The target was a site-specific integrase from Bacteroidales, possibly a single domain of it.

Target sequence: MSTTISVVCYKSKVLKNNESPLMLRICKDGKRKYESIGISILPSLWDFKQNKPTRKCPNKEYIERLIAEKVKVYTDKVIEFKSQEKEFTATSLMEKVNKPVKRKTVQEVFNQYIQELESANRLRYADMYKCTMHSLIKFNKHLDIPFSDMDTIWLKRYGQS

Starting binder sequence: NELSLEEQQKLFKKLLKPLLDDAKKEIDKKYGGLKERPEMYKEAEKLFKEMEKIFIEEKKEQQ

Modelled complex:
């Protein structure tokens, strides 16, 4: 039911400098997933009851800011999934945060198909795709957008032209 | 904004049909009529089906 996102000091792991790594922890449905947040701390400078640096930690404010930023990224993604009624696991949540979506633009898709047809010496078919591409450019001025940018407003505007 | 994915898909399909029809007319002008070349029309439809697939996949990733 609930998803818990926190940062913990993984005290059972001791690094070369005697510090322990700070780990982002996702708990959902009895499963836990961990990811280093890229910093470490002496366990003596970590408050294990409150899961934050002690008052004597020299970089306390910086560490707290980094923790808050990391937690926010994950909590924002959880809110997004819940608003979309989208199922997720601790693993898939971590994957979605760490693998940003790389989308081909409309232009890149047209260029890919045109190049494949030209390489196969199917020039008349390539010309057909070029005609389609040019018609869409007349409407939108350029095609350096992902297909997801064609939202309801965009689609209605084109339909009126 | 308020349209469901299914409604957006239908609207996207309506957008692409005029583009296909315009492309057929331009190719007819350039190559002297395509009655003998139904394969070119099928190839154009493949492009639009691929574009529709990408549109749907990207919208689902936003969900």
């Amino acid at each position: 039911m609930s998803t818990t996102i926190s940062v913990v000091c993984y005290k059972s792991k001791v690094l070369k400098n005697n510090e322990s790594p700070l780990m982002l922890r996702i708990c959902k449905d009895g499963k836990r997933k961990y990811e280093s947040i890229g910093i470490s701390i002496l366990p003596s400078l970590w408050d294990f009851k409150q899961n934050k640096p002690t008052r004597k930690c020299p970089n306390k404010e910086y560490i707290e800011r980094l923790i808050a930023e990391k937690v926010k990224v994950y909590t924002d993604k959880v809110i997004e999934f819940k608003s979309q009624e989208k199922e997720f696991t601790a693993t898939s949540l971590m994957e979605k945060v760490n693998k940003p979506v790389k989308r081909k633009t409309v232009q890149e898709v047209f260029n890919q198909y045109i190049q494949e047809l030209e390489s196969a010496n199917r020039l008349r078919y390539a010309d057909m795709y070029k005609c389609t591409m040019h018609s869409l450019i007349k409407f939108n001025k350029h095609l350096d957008i992902p297909f997801s940018d064609m939202d309801t407003i965009w689609l209605k505007r084109y339909g009126q032209s | 904004n308020e349209l469901s994915l299914e409604e957006q898909q239908k609207l996207f399909k309506k957008l692409l049909k005029p583009l296909l029809d315009d492309a057929k007319k331009e190719i007819d002008k350039k190559y002297g009529g395509l009655k003998e070349r139904p394969e070119m029309y099928k190839e154009a439809e493949k492009l639009f089906k691929e574009m529709e697939k990408i549109f749907i996949e990207e919208k689902k990733e936003q969900q």

All structures and binding outcomes below were computed, and none was measured.

The first design carried L3T + Q63T, and it was predicted to bind the target less strongly than the starting binder. Both residues lay in terminal loops, where L3 had rested against target T152 and Q63 had only grazed target K86. The variant could not be placed reliably on the target. Losing the leucine contact may have mattered, but the two mutations were not separated. The starting binder remained the working design.

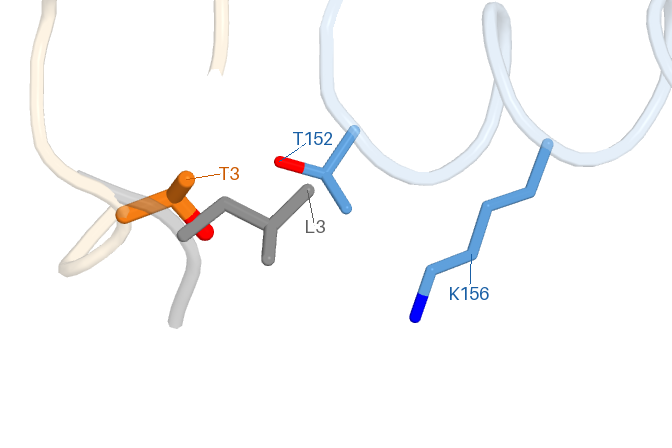
L3T near target T152 and K156, with the variant laid onto the earlier pose (old side chain gray, new one orange, target residues blue). Each close-up shows one of several predicted models, with close polar atoms joined by dashes; a bond that most other predictions lack is treated as absent in the text.

The predicted effect of K30E, in helix 1 of the binder, was weaker binding. K30 had formed a salt bridge with target D127, whereas the glutamate found no stable partner. The pose shifted, and binder I27 also lost contact with D127. Placing a negative charge opposite an aspartate probably turned an attraction into a repulsion. K30 was kept.

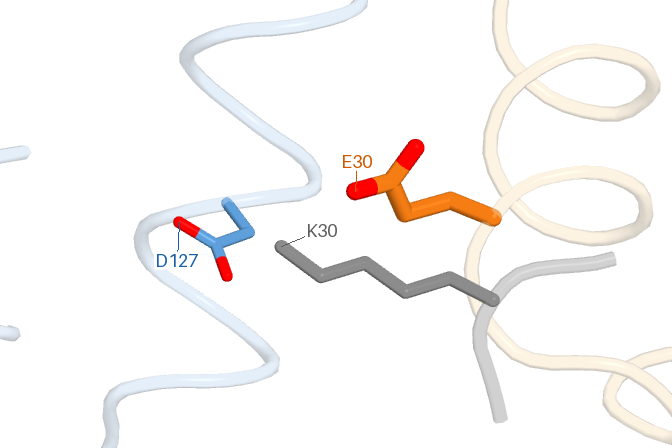
K30E shown with target D127.

With Q63W, predicted binding weakened. The binder's C-terminal glutamine had barely reached target K86, and the tryptophan made no lasting contact. Farther away, binder E43 lost its salt bridge with target R122 and engaged target Y129 through its side chain. The local contacts did not explain the decline, and the mutation was dropped.

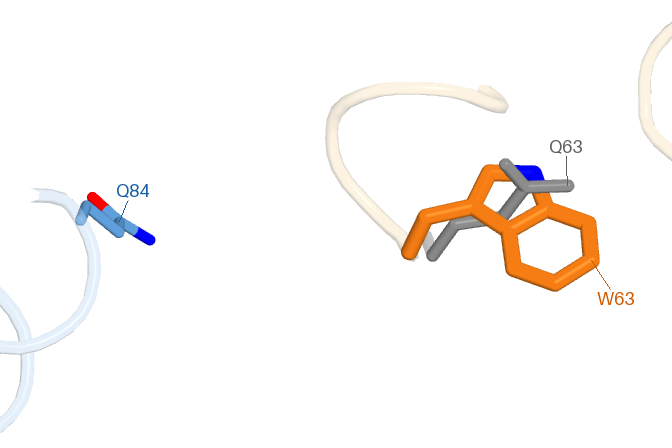
Q63W shown with target Q84.

The E58W variant appeared in the model to bind far less strongly than the working design. E58, in helix 2, had lain against target R103, F147 and S148, hydrogen bonding to the backbone of F147 and S148 and to the S148 side chain. Tryptophan cannot accept hydrogen bonds as a carboxylate does, and no dependable pose emerged. This suggested that the glutamate anchored the binder to this target loop.

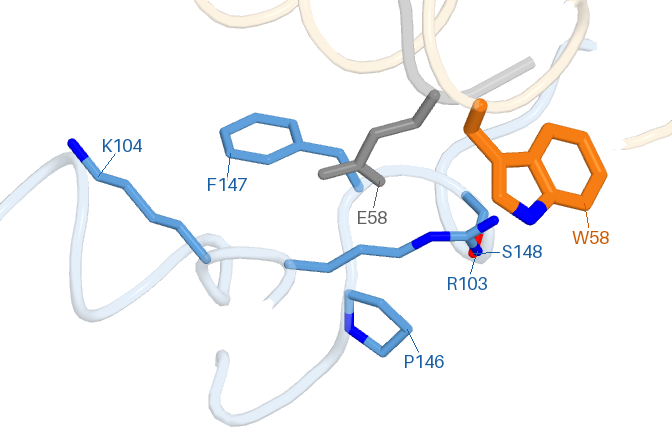
E58W shown with target R103, K104, P146, F147 and S148.

The computed effect of M40Q was much weaker binding. M40, in helix 2, had packed against R124, Y125 and M128 on a target helix. Glutamine is similar in length but ends in a polar amide, and its binding pose was uncertain. The patch probably needed a nonpolar side chain, so methionine stayed.

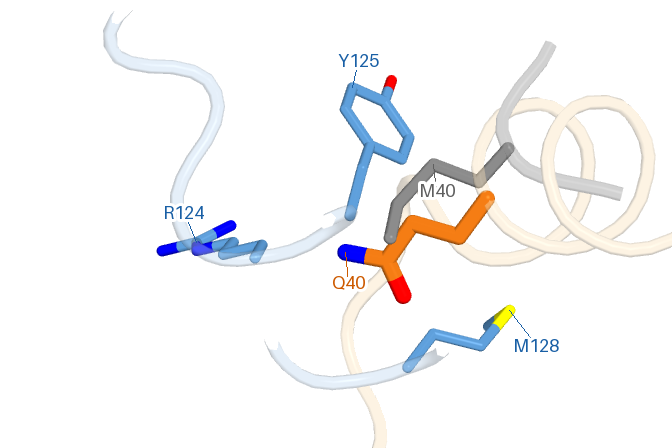
M40Q shown with target R124, Y125 and M128.

With E43G, modelled binding fell sharply. E43, in helix 2, had paired with target R122 and leaned on target Y125, while its backbone hydrogen bonded to target Y129. The variant had no well-defined pose. Glycine removed both the charge and the packing surface, and it also tends to destabilize helices, so any of these could have contributed.

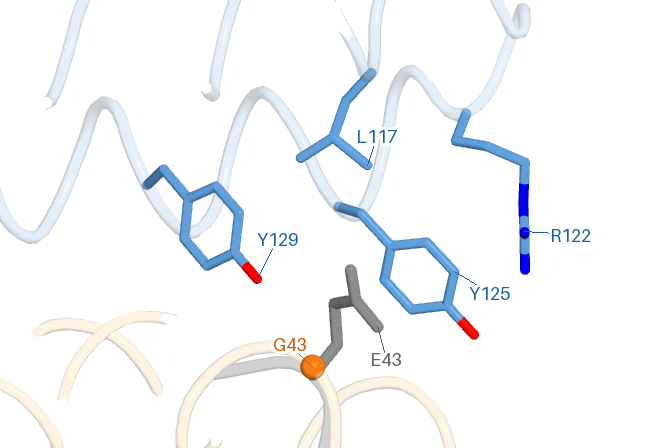
E43G shown with target L117, R122, Y125 and Y129.

The E43L + Q62T design was predicted to bind less strongly than the working design. Leucine suits a helix and offers nonpolar surface, but it could not replace the salt bridge from E43 to target R122. Q62, late in helix 2, had touched target S148. The pose was again unresolved. The result was consistent with a need for the charge at binder position 43, although Q62T may have shared the blame. Neither mutation was kept.

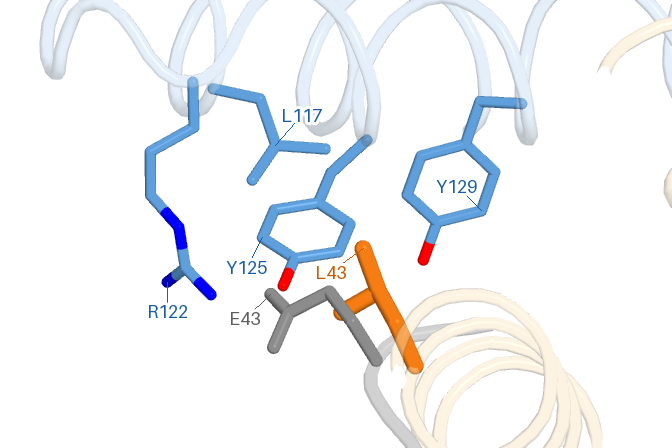
E43L shown with target L117, R122, Y125 and Y129.

The expected effect of A23E was a loss of binding strength. A23, in helix 1, had been in only slight contact with target M128, C131 and T132, and the glutamate variant did not settle into a reliable pose. A longer, charged side chain may have fitted poorly against this uncharged surface. Alanine was retained.

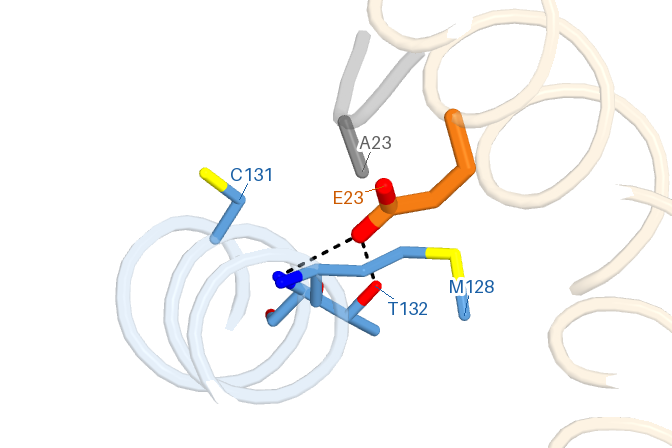
A23E shown with target M128, C131 and T132.

With L47V, computed binding weakened. L47, in helix 2, had packed among the target aromatics F110, Y113 and Y129. Valine kept the tyrosines but no longer reached F110, and binder I27 and M40 lost contact with target D127 and M128, respectively. The shorter side chain apparently gave up packing and offered nothing in exchange, and the working design was unchanged.

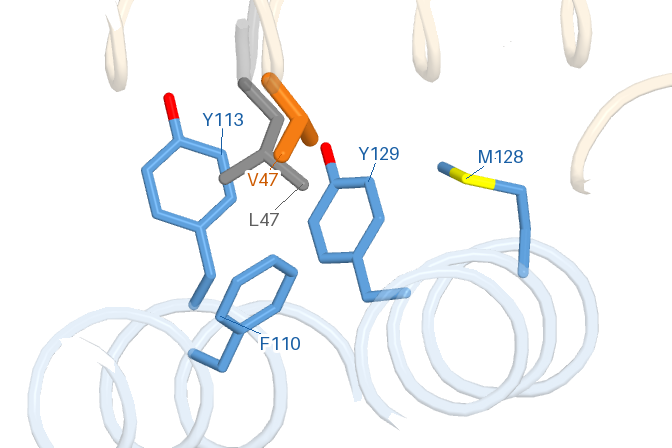
L47V shown with target F110, Y113, M128 and Y129.

The L19S + L47K variant was predicted to bind more strongly than the working design. In helix 1, L19 had covered target T132, S135 and L136, whereas the serine only brushed T132. K47 gave up target F110 and Y129 but packed along target Y113 and L117 and formed a salt bridge with target E116. Lysine plausibly suited this site because its long nonpolar stem can pack while its charged tip reaches an acid. Binder R37 also ceased to sit near the like-charged target R124. Neither mutation could be credited alone, and both entered the working design.

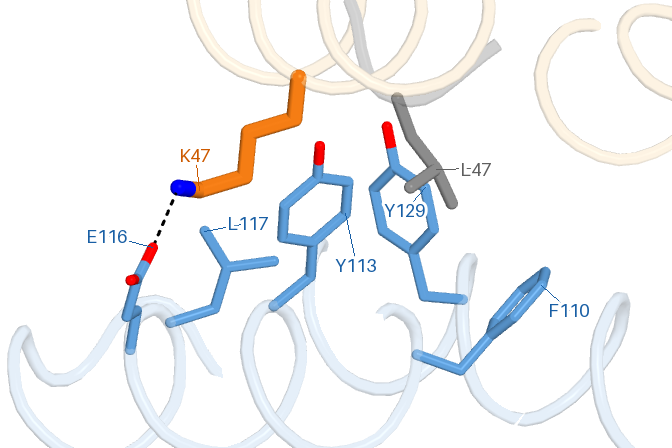
L47K shown with target F110, Y113, E116, L117 and Y129.

The modelled effect of K59E was far weaker binding. K59, in helix 2, had packed on target S148 and hydrogen bonded to the backbone of target S148 and M150. A lysine can donate hydrogen bonds to backbone carbonyls, but a glutamate cannot, and its charge may also have been unwelcome near target D151. No trustworthy pose was obtained, and K59 stayed.

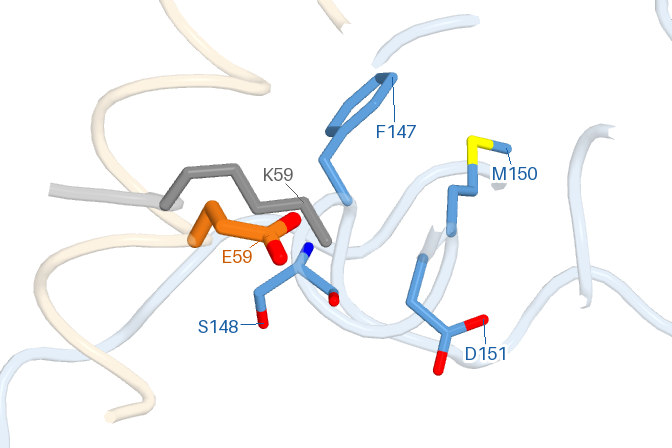
K59E near target F147, S148, M150 and D151, with the variant laid onto the earlier pose.

With A44K + K47M, both in helix 2, predicted binding declined. A44 had packed on target Y125 and hydrogen bonded through its backbone to target Y129, whereas K44 lay against target M128. M47 packed on target F110 and Y129 but lost Y113, L117 and the salt bridge to E116. Binder K59 also lost its hydrogen bond to the target M150 backbone. Either the missing charge pair or the added bulk at position 44 could have been responsible, and both mutations were discarded.

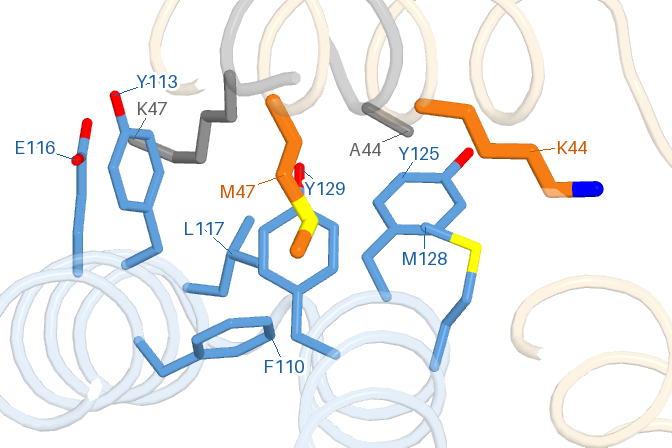
A44K + K47M shown with target F110, Y113, E116, L117, Y125, M128 and Y129.

The S19A variant appeared in the model to bind about as strongly as the working design. Where serine had grazed target T132, alanine packed on target L136 and Y158 and made a backbone hydrogen bond to Y158. Binder K47, however, lost its salt bridge with target E116. The gains and losses may have cancelled, and the serine hydroxyl did not seem essential. S19 remained in the working design.

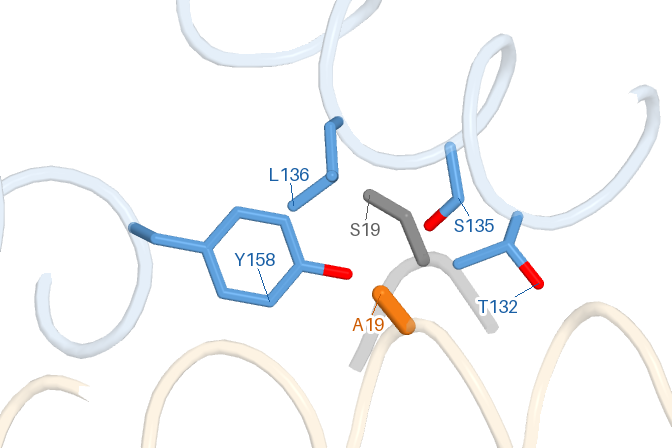
S19A near target T132, S135, L136 and Y158, with the old binder laid onto the new pose.

The predicted effect of E2Q was weaker binding. In the binder's N-terminal loop, glutamate and glutamine alike made only marginal contact with target T152. Helix 2 lost some interactions, including those of A44 with target Y125 and K47 with target L117. The contacts at position 2 gave no clear reason for the result, and E2 was kept.

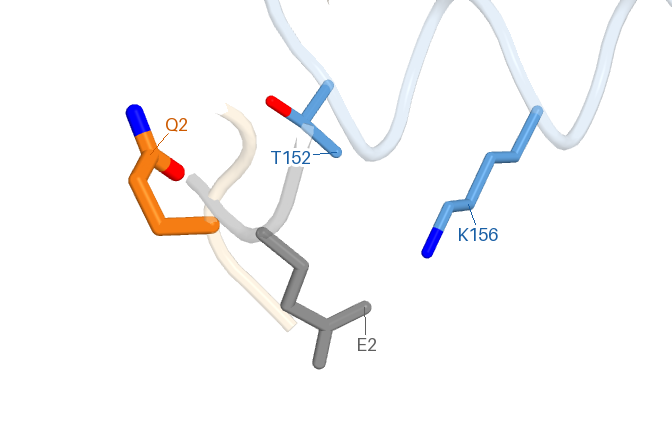
E2Q shown with target T152 and K156.

With K59L, expected binding dropped steeply. Leucine had no side-chain donor to replace the hydrogen bonds from K59 to the backbone of target S148 and M150, and the variant could not be positioned with confidence. Because a neutral residue fared as poorly as an acidic one, loss of the lysine's amino group was a simpler explanation than repulsion alone.

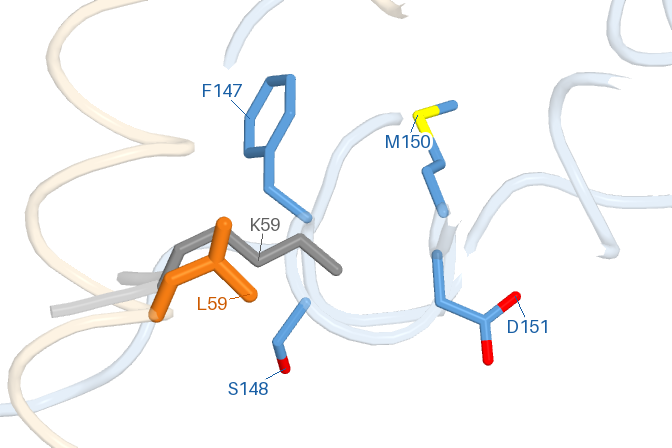
K59L shown with target F147, S148, M150 and D151.

The E58M variant was predicted to bind far less strongly than the working design. Methionine is flexible and much closer to glutamate in size than tryptophan is, yet it too gave no reliable pose. Bulk alone was therefore an unlikely cause. Both replacements removed the carboxylate that hydrogen bonded to the backbone of target F147 and S148, next to the positively charged target R103.

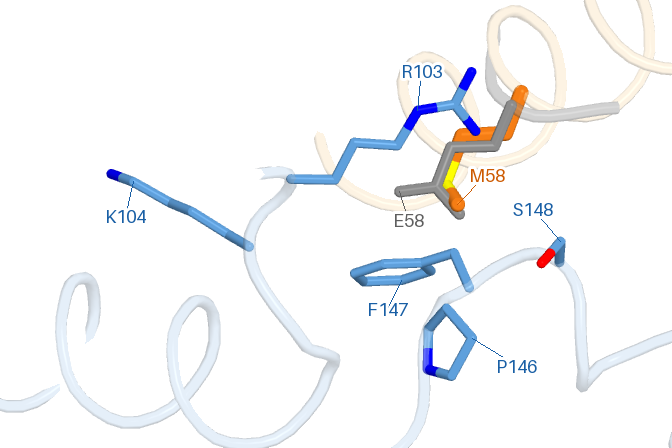
E58M shown with target R103, K104, P146, F147 and S148.

The computed effect of L20T was stronger binding. L20, in helix 1, had packed on target M128 and Y129, while threonine made no persistent contact. Neighboring binder residues rearranged: A23 moved from target M128 to C131, E26 also met C131, and I27 gained M128. The smaller residue may have let helix 1 seat better, although its own contacts did not account for the gain. L20T joined the working design.

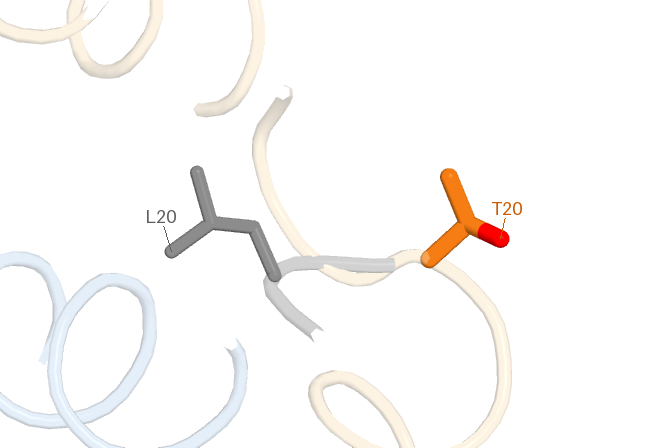
L20T with the old binder laid onto the new pose and no target residue close enough to be drawn.

With L15S, predicted binding improved. L15, in helix 1, had packed on target L155, Y158 and G159. Serine kept contact with L155 and added a hydrogen bond to its backbone. Binder L11 gained packing on target T152 and K156, and binder F12 on L155, although a few contacts were lost elsewhere. A small hydroxyl side chain probably satisfied the target backbone while letting its nonpolar neighbors approach. The mutation was carried forward.

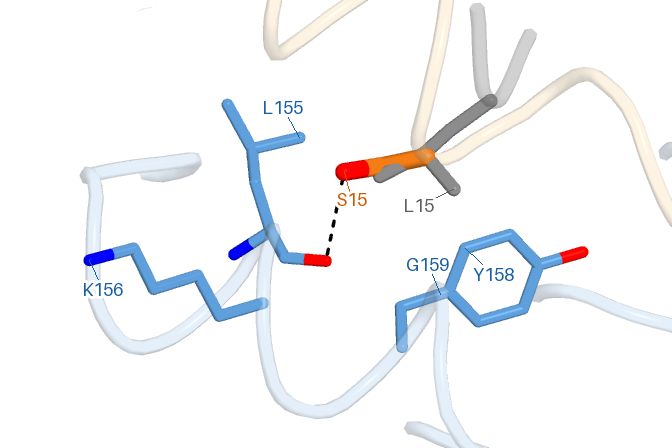
L15S shown with target L155, K156, Y158 and G159.

The L11H variant appeared in the model to bind less strongly than the working design. Like the leucine in helix 1, histidine packed on target T152, L155 and K156, and it added a hydrogen bond to the T152 backbone. That bond may not have repaid the cost of burying a more polar side chain against L155. L11 was retained.

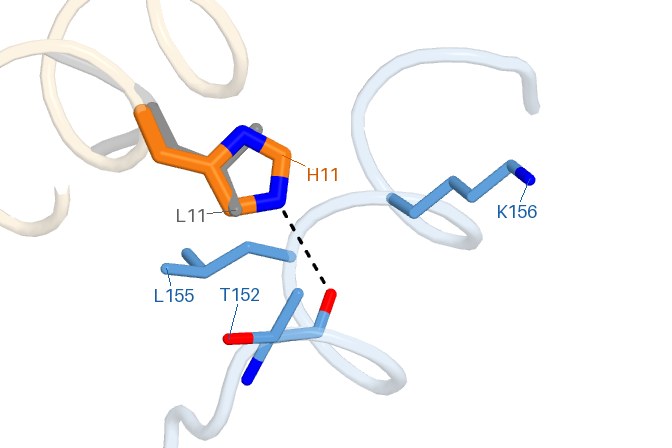
L11H shown with target T152, L155 and K156.

The best design overall carried L15S + L19S + L20T + L47K. It had a confidently modelled interface and was predicted to bind far more strongly than the starting binder.

Final binder sequence: NELSLEEQQKLFKKSLKPSTDDAKKEIDKKYGGLKERPEMYKEAEKKFKEMEKIFIEEKKEQQ

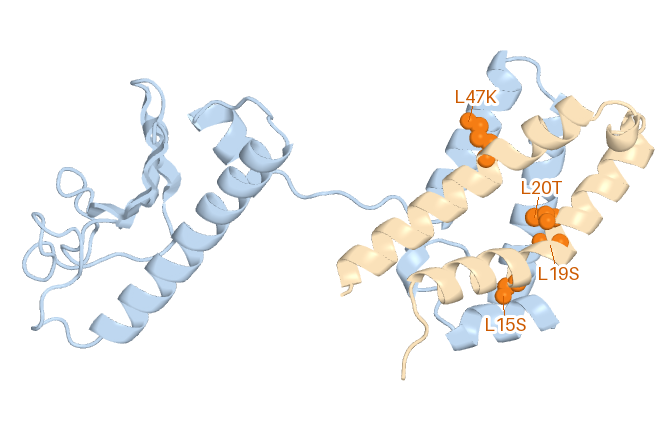
The whole final complex, with the target pale blue, the binder pale orange and the side chains that differ from the start as orange spheres.

Overall, the predictions favored polar anchors around a nonpolar core. The most sensitive binder positions tested lay in helix 2. Position 58 called for glutamate and position 59 for lysine, both hydrogen bonding to the target loop around S148. Position 40 favored methionine against target R124 and Y125, and position 43 glutamate opposite target R122. Lysine was preferred at position 30, facing target D127, and at position 47, facing target E116, though the latter was introduced only alongside L19S. Binder F12, F48, M51, I54 and F55, which were never varied, packed on a surface that included target F110, Y129, F147, M150 and L155.

Along helix 1, the predictions favored leucine at position 11 but small residues farther on: serine at 15, serine or alanine at 19, threonine at 20 and alanine at 23. They argued against stripping or reversing the anchoring charges, making positions 11 or 40 more polar, shortening position 47 to valine, and placing an acid at 23. None of the designs with altered termini improved predicted binding.